# Shaping a Minibinder Against a PIN Domain Protein

The target is a PIN domain-containing protein from Actinomycetes, and the sequence shown may be just one domain of it.

Target sequence: MTRIVIDAQICVALIRHDVVLSAEHQLVAPAVLRSDVLNVLFGEVRAGRLSENQGRLELDQFAELKIRLLGDRVSRATAWKIARDLGWADPRPAEYLAVARLQADLLVTDDPHLLTGAKGITPVANRDALNQPPQLKISD

Starting binder, 79 residues: SIMISPSEAAELARRHFIAYVREYAKKKYSDAELERIFLEWFAPFLRALAEAEREGEELDLDDLLEFLENMEKEWLELQ

Co-folded model of the target and the binder:
């Protein structure tokens, strides 16, 4: 069982079946994921890339995904430190790094800022890792 | 507030989790099994504590207890 942190774009990719989840993975995320998914879908509707009805449907589909939402004072303090150390103006993206560092085995994201920021903090991979069973490093 | 070192945090996490599993898990585990389960479940946190130790950082005890309770509840829900 591999605990994987995902972000909003990966959630949307799962909803749209652009990526398939291996049964050996457990999805986790910080609680801000709910707001981030809302922002992504709402933005696509406002931009005319997604109809109002499809946006609502995808929000319902998000609610059906099996994702454990995590976060506490330790993870938020860790996110503060990460954002400060990386020079980020907004600690919200650092919550993904904090949950991954504290409670997960891998962060899966396509966001270049998270990919770069994760270096030295948590293992990170692109969306292709979700389709595969855990690629055991050494000590399975 | 009470501050705790990373080594104290690791030991508290171990004792707190083992006691939790003994009290709430339906299955009975040996001491050796409890130690393996703890190390596997808390591996990311223990690595983060090792980094905190090198940086001379401390943790707030109340924050740690909240974290441990959430980790333990998550573990139990997956059983």
């Amino acid at each position: 069982m591999t605990r994987i942190v995902i972000d909003a774009q990966i959630c949307v990719a799962l909803i749209r079946h652009d990526v398939v989840l291996s049964a050996e993975h457990q999805l986790v995320a910080p609680a801000v994921l709910r707001s981030d998914v809302l922002n992504v879908l709402f933005g696509e509707v406002r931009a005319g890339r997604l109809s109002e009805n499809q946006g609502r449907l995808e929000l319902d589909q998000f609610a059906e995904l099996k994702i454990r939402l995590l976060g506490d004072r330790v993870s938020r303090a860790t996110a503060w430190k990460i954002a400060r150390d990386l020079g980020w103006a907004d600690p919200r993206p650092a919550e993904y790094l904090a949950v991954a560092r504290l409670q997960a085995d891998l962060l899966v994201t396509d966001d270049p800022h998270l990919l770069t920021g994760a270096k030295g903090i948590t293992p990170v991979a692109n969306r292709d890792a979700l389709n595969q069973p855990p690629q055991l490093k050494i000590s399975d | 507030s009470i501050m705790i070192s990373p080594s104290e945090a690791a030991e508290l996490a171990r004792r707190h989790f083992i006691a939790y599993v003994r009290e709430y898990a339906k299955k009975k585990y040996s001491d050796a099994e409890l130690e393996r389960i703890f190390l596997e479940w808390f591996a990311p946190f223990l690595r983060a504590l090792a980094e905190a130790e090198r940086e001379g950082e401390e943790l707030d005890l109340d924050d740690l207890l909240e974290f441990l309770e959430n980790m333990e509840k998550e573990w139990l829900e997956l059983q």

The target's site spans helix residues R73, V74, K81, R101, L102 and Q103, strand residues R3, Q26, R68 and L70, and loop residues D72, A104 and D105. The binder meets it mainly through its second and third helices.

All structures and outcomes here are computed, and none is measured. Each round changes the binder and compares the variant with the parent sequence, the best design so far.

## Round 1: E74K+L78K

In the binder's third helix, E74 forms a salt bridge with the target's R68, and L78 rests against the target's Q26. Due to E74K+L78K, the predicted interaction is undermined, and the parent sequence stays. The variant cannot be placed reliably on the target. Lysines near R68 plausibly repel it, though neither change is tested alone.

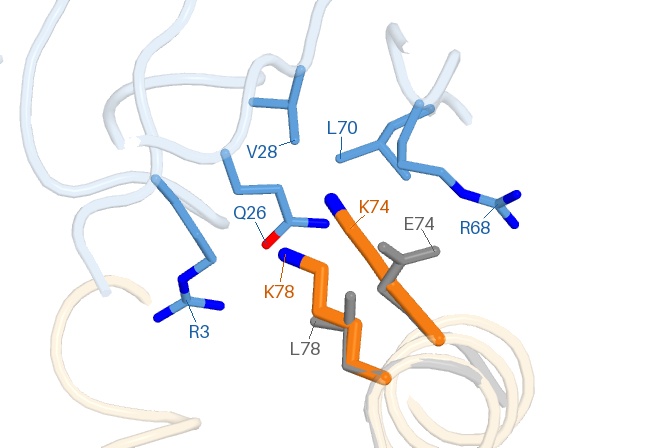
E74K+L78K overlaid on the parent's pose near the target's Q26 and R68, with old side chains gray, new ones orange and target residues blue. In every panel, a dashed line is a polar contact in that particular model; the text follows the consensus of the predictions, so the two can differ.

## Round 2: E74N

This change replaces the glutamate paired with the target's R68 by a shorter, neutral amide. The E74N variant shows greatly improved predicted binding and becomes the parent sequence. N74 lies against R68 and hydrogen-bonds to it, while the binder's E40 gains a backbone hydrogen bond to the target's R3. A compact polar residue may let the helix settle better, but the contacts do not fully explain why giving up a salt bridge helps so much.

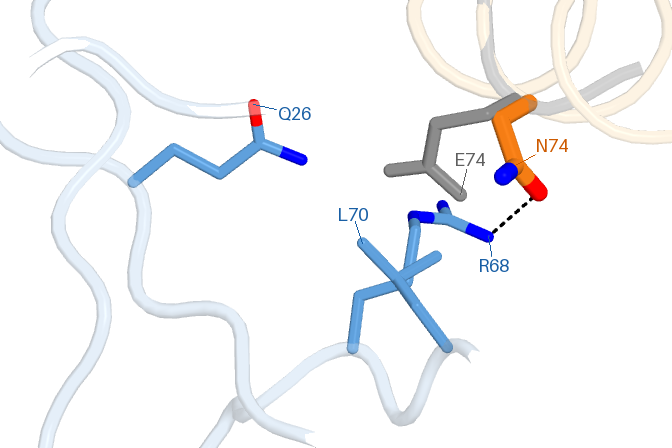
E74N beside the target's Q26, R68 and L70.

## Round 3: D63E+L78M

D63, in the third helix, makes a salt bridge with the target's R73, while L78 now only grazes the target's Q26 and R68. For predicted binding, D63E+L78M is very harmful and is dropped. M78 lies against Q26, and E63 still touches R73 but loses the salt bridge. The longer side chain may misplace the charge, although M78 could share the blame.

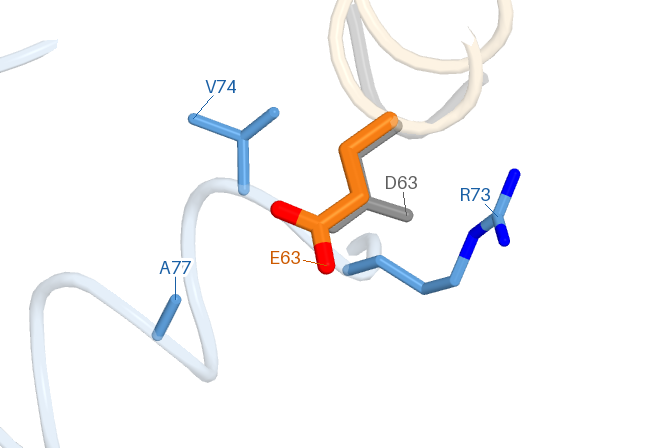
D63E near the target's R73, V74 and A77.

## Round 4: P44E+M71F

P44, in the second helix, sits against the target's R3, Q103 and A104, and M71, in the third, also touches Q103. P44E+M71F is a large predicted regression from the parent sequence and is discarded. No dependable bound arrangement emerges. Either the new charge or the rigid aromatic ring could disturb the fit around Q103.

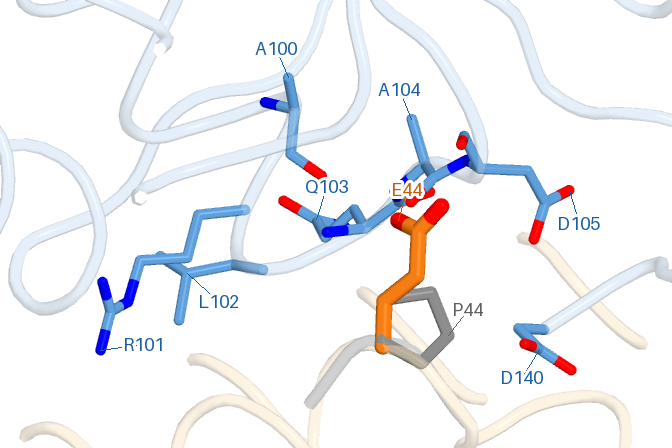
P44E overlaid on the parent's pose near the target's L102, Q103 and A104.

## Round 5: P44Y+F67L

Tyrosine replaces the proline beside the target's Q103 and A104. Leucine replaces F67, a third-helix residue touching the target's D72, V74, L102 and Q103. Under P44Y+F67L, predicted binding is far worse, so neither is kept. The binder's placement becomes uncertain. Adding bulk at one position while removing it at another probably spoils the match between the surfaces.

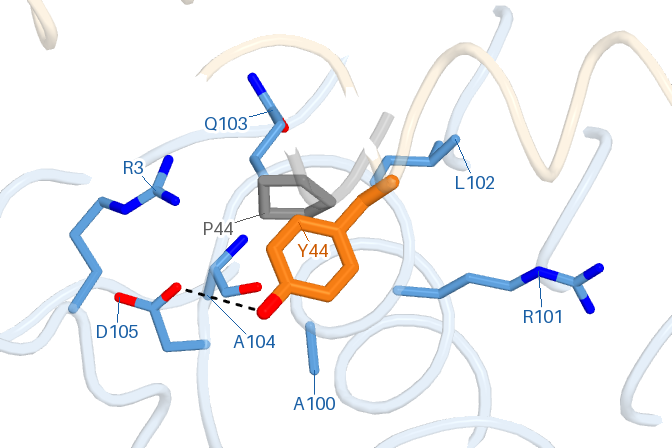
P44Y near the target's R3, Q103 and A104.

## Round 6: F67I

Here only the ring lying against the target's V74 and L102 is replaced. Due to F67I, the modelled interaction is severely undermined, and F67 stays. The variant has no convincing position on the target. Isoleucine is hydrophobic too, which suggests that this patch needs phenylalanine's reach and flat shape as well.

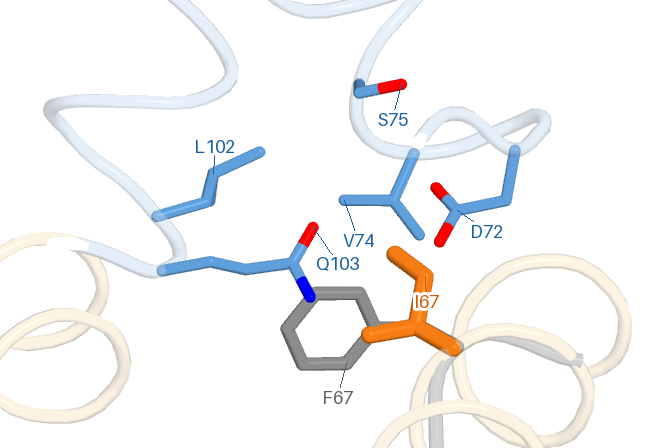
F67I overlaid on the parent's pose among the target's D72, V74, L102 and Q103.

## Round 7: F67A

Alanine trims the same side chain, which spans the target's D72, V74, L102 and Q103, to a methyl group. The F67A variant shows sharply reduced predicted binding and is set aside. Its docking is unresolved. Alanine suits helices well, so the likelier cause is the lost nonpolar surface.

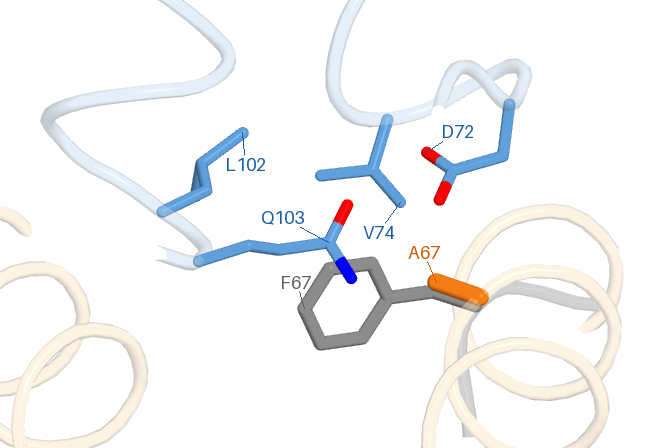
F67A facing the target's D72, V74, L102 and Q103.

## Round 8: E55N+F67N

E55, in the second helix, forms a salt bridge with the target's K81 in the parent sequence, and F67 covers the target's V74 and L102. For modelled binding, E55N+F67N is highly detrimental and is not retained. No trustworthy complex results. Losing F67 could be enough, given the earlier rounds, so the value of E55 remains unknown.

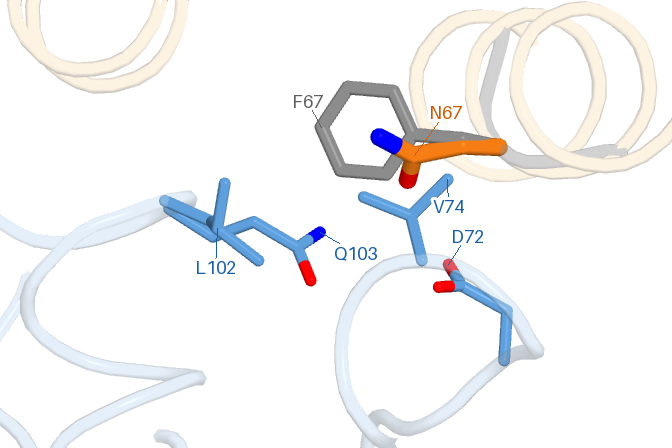
F67N overlaid on the parent's pose near the target's V74, L102 and Q103.

## Round 9: P44V

Valine, similar in size to proline, takes the position touching the target's R3, Q103 and A104. P44V marks a steep predicted decline from the parent sequence, which is retained. The binder no longer settles into a clear position. Since size changes little, proline's ring or its effect on the helix backbone may be what matters.

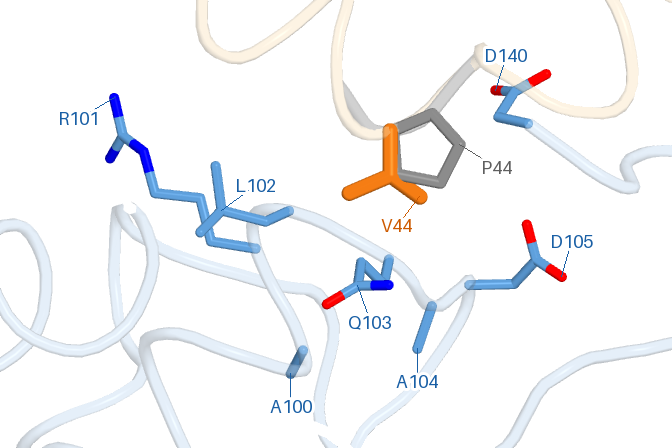
P44V overlaid on the parent's pose near the target's Q103, A104 and D105.

## Round 10: D63Y

An aromatic residue replaces the aspartate paired with the target's R73. Under D63Y, expected binding is much worse, and D63 remains. Y63 touches R73 without a salt bridge, and the binder's E66 stops resting against that arginine. As with glutamate, contact persists while the charge pairing disappears, suggesting that R73 needs a precisely placed carboxylate.

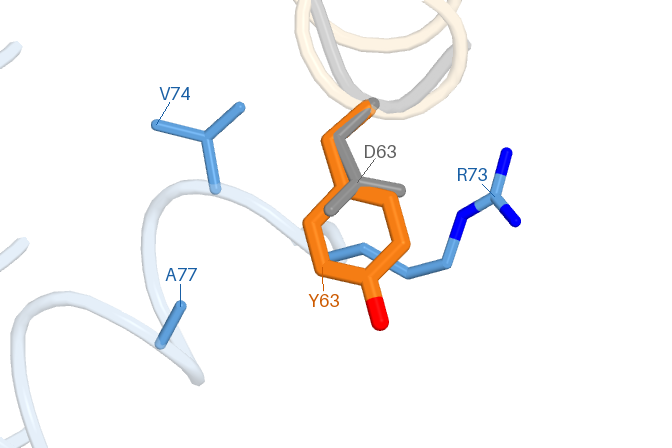
D63Y beside the target's R73, V74 and A77.

## Round 11: N70R

The binder's N70, in the third helix, only brushes the target's G71 and D72. Due to N70R, the predicted interaction is badly weakened, and the change is dropped. Although arginine might be expected to pair with D72, the variant's placement is unreliable. The long side chain may simply not fit, but such faint original contacts explain little.

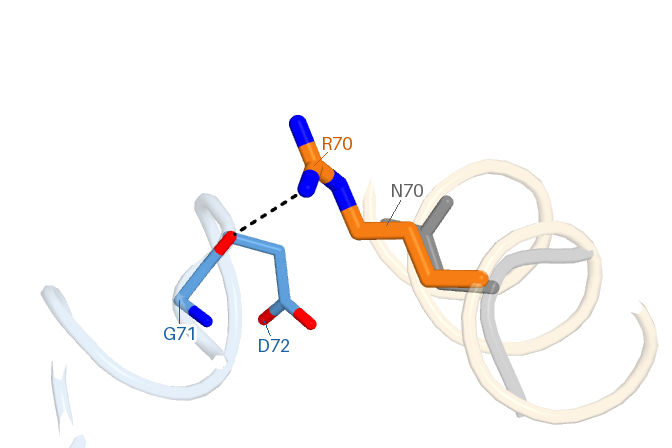
N70R near the target's G71 and D72.

## Round 12: P44Y

Tyrosine again replaces the proline against the target's R3, Q103 and A104, this time with F67 intact. The P44Y variant shows greatly reduced predicted binding and is discarded. Its position on the target is ill defined. This change alone therefore suffices for a loss like that in round 5, perhaps because it removes proline's geometry while adding bulk.

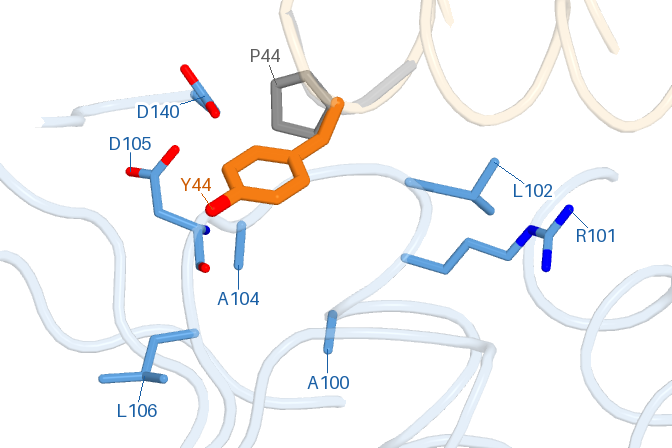
P44Y overlaid on the parent's pose near the target's L102, A104 and D105.

## Round 13: D62E+L78D

D62, in the third helix, hydrogen-bonds through its backbone to the target's R73, and L78 makes only glancing contact with the target's Q26 and R68. For predicted binding, D62E+L78D is highly beneficial, and the variant becomes the parent sequence.

E62 keeps the backbone bond. D78 gains a hydrogen bond to Q26 and a salt bridge with R68, while the binder's N74 now bonds to R68 through its backbone instead of its side chain. A short acid seems to suit these polar partners better than leucine, though this round alone cannot assign credit.

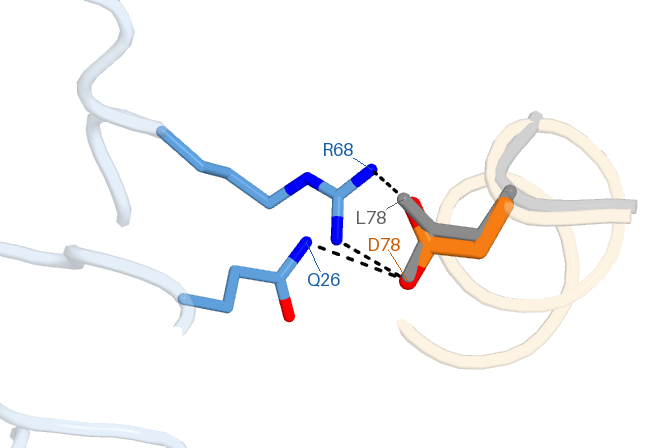
L78D beside the target's Q26 and R68.

## Round 14: P44N+E66D

P44 now touches the target's Q103 and A104. E66, in the third helix, lies against the target's D72 and R73, forming a salt bridge with R73 and a hydrogen bond to its backbone. P44N+E66D is a major predicted step back from the parent sequence and is not kept. No clear binding arrangement is found. Aspartate may be too short for E66's role, but losing proline could account for the result by itself.

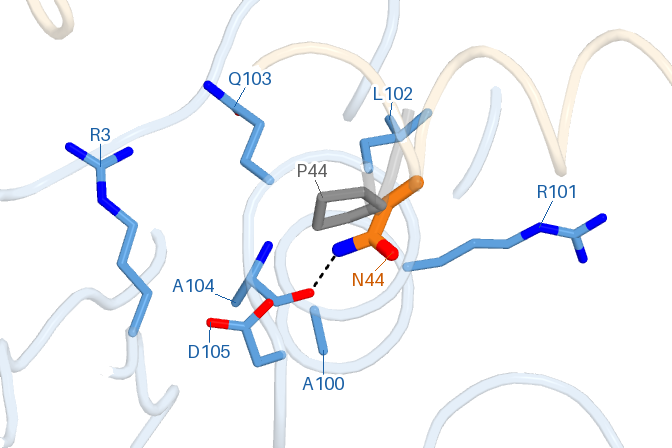
P44N near the target's R3, Q103 and A104.

## Round 15: E62D

This change restores aspartate where the binder's backbone bonds to the target's R73. Under E62D, predicted binding is essentially unaffected, and the parent sequence keeps E62. The hydrogen bond survives, as expected for a contact made by the main chain. Because this variant retains D78, it points to L78D as the source of the gain in round 13.

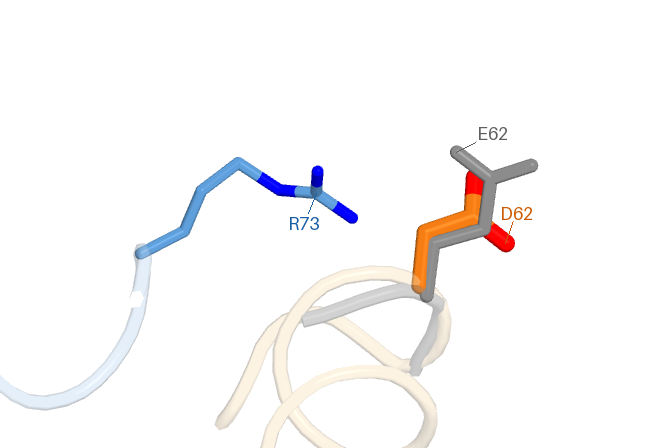
E62D beside the target's R73.

## Round 16: W41E+N74W

W41, in the second helix, lies against the target's R3 and bonds to it through the binder's backbone. N74 does the same with the target's R68. Due to W41E+N74W, the modelled interaction is undermined, and both changes are dropped.

E41 forms a salt bridge with R3, W74 spreads across the target's R3, Q26, V28, R68 and L70, and P44 reaches the target's L102. However, the backbone hydrogen bonds from binder positions 40, 41 and 74 all disappear. Broader contact apparently fails to make up for them, though the two changes cannot be separated.

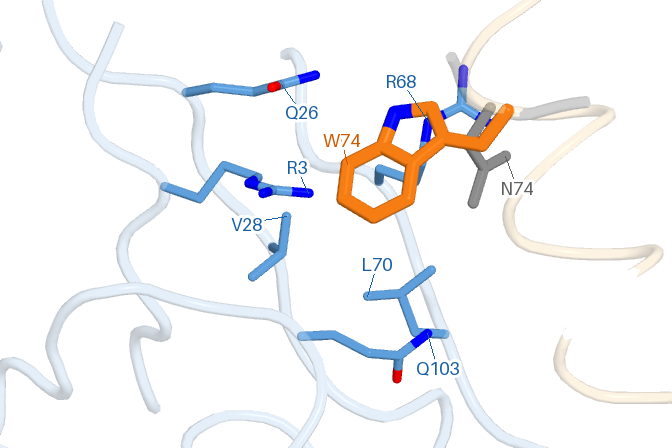
N74W among the target's R3, Q26, V28, R68 and L70.

## Round 17: F67K

In the current parent sequence, F67 touches the target's D72, V74 and Q103. The F67K variant shows much weaker predicted binding and is set aside. It cannot be docked with any certainty. Lysine could in principle pair with D72, but a flexible, charged chain is probably a poor substitute for a ring against V74.

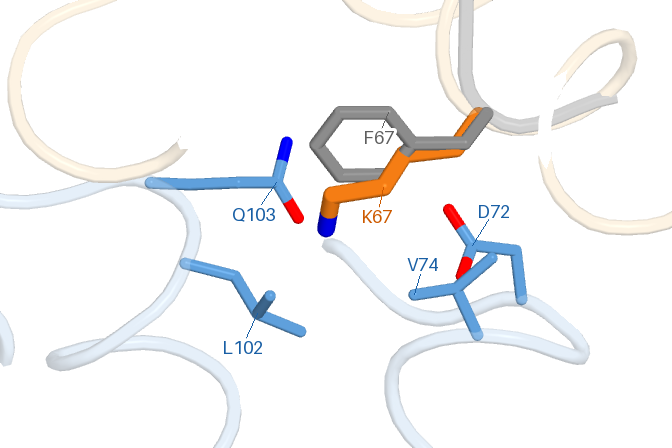
F67K overlaid on the parent's pose among the target's D72, V74, L102 and Q103.

## Round 18: D63W+N70E

D63 holds its salt bridge with the target's R73, while N70 lightly touches the target's D72. For expected binding, D63W+N70E is very damaging, and the parent sequence stands. The bound position is left in doubt. Tryptophan cannot supply the salt bridge, and glutamate may repel D72, so either could be responsible.

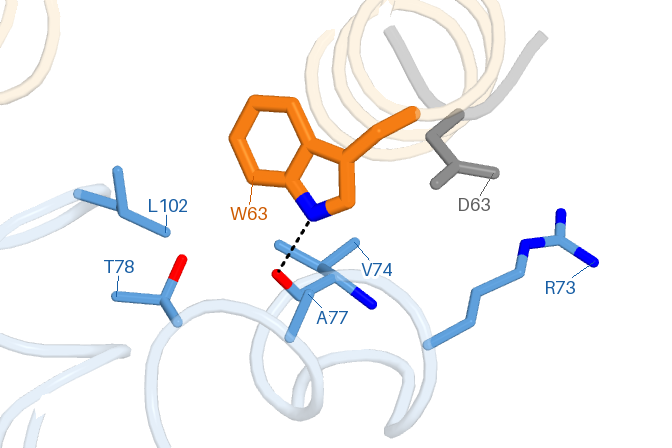
D63W near the target's R73, V74 and A77.

## Round 19: R47Q+D78Y

R47, in the second helix, skims the target's A104 and D105, while D78 bonds to the target's Q26 and R68. R47Q+D78Y is a large predicted regression from the parent sequence and is not adopted.

Q47 just reaches the target's R101, and Y78 leans on Q26 without aspartate's hydrogen bond or salt bridge. The binder's P44 and A48 gain contact with the target's L102 and R101, respectively, but N74 loses its backbone bond to R68. The weakened network around R68 is the likelier cause, although R47Q may contribute.

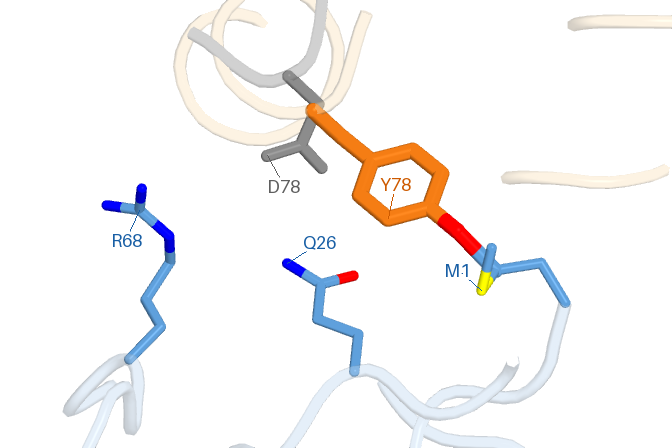
D78Y near the target's M1, Q26 and R68.

## The final design and what the target wants

The best design comes from round 13 and carries D62E+E74N+L78D. Its predicted binding is far better than that of the starting binder, and its interface is modelled with confidence.

Final sequence: SIMISPSEAAELARRHFIAYVREYAKKKYSDAELERIFLEWFAPFLRALAEAEREGEELDLEDLLEFLENMEKNWLEDQ

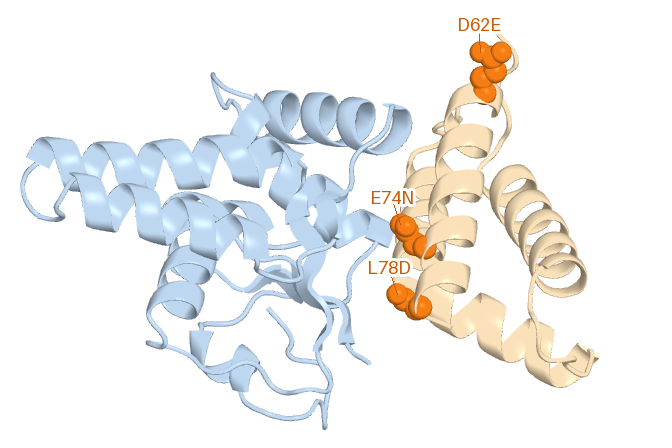
The final complex, with the target pale blue, the binder pale orange and side chains that differ from the start shown as orange spheres.

The predictions favor proline at binder position 44, against the target's Q103 and A104, and phenylalanine at 67, against the target's D72, V74 and Q103. Every variant replacing either fares far worse, even when the substitute is hydrophobic.

Around the target's arginines, they favor short, well-placed polar side chains: aspartate at 63 for R73, asparagine at 74 for R68, and aspartate at 78 for R68 and Q26. Position 62 accepts either acid. The binder's E57, E66 and E77 form salt bridges with the target's K81, R73 and R68, respectively, and backbone bonds tie its E40 and W41 to R3 and its F45 to L102, though none of these residues is tested alone.

The predictions argue against arginine at 70 and tyrosine at 63 and, less directly, against lysines near the target's R68 or bulky rings at 74 and 78. On this surface, precise polar bonds appear to count for more than added contact area.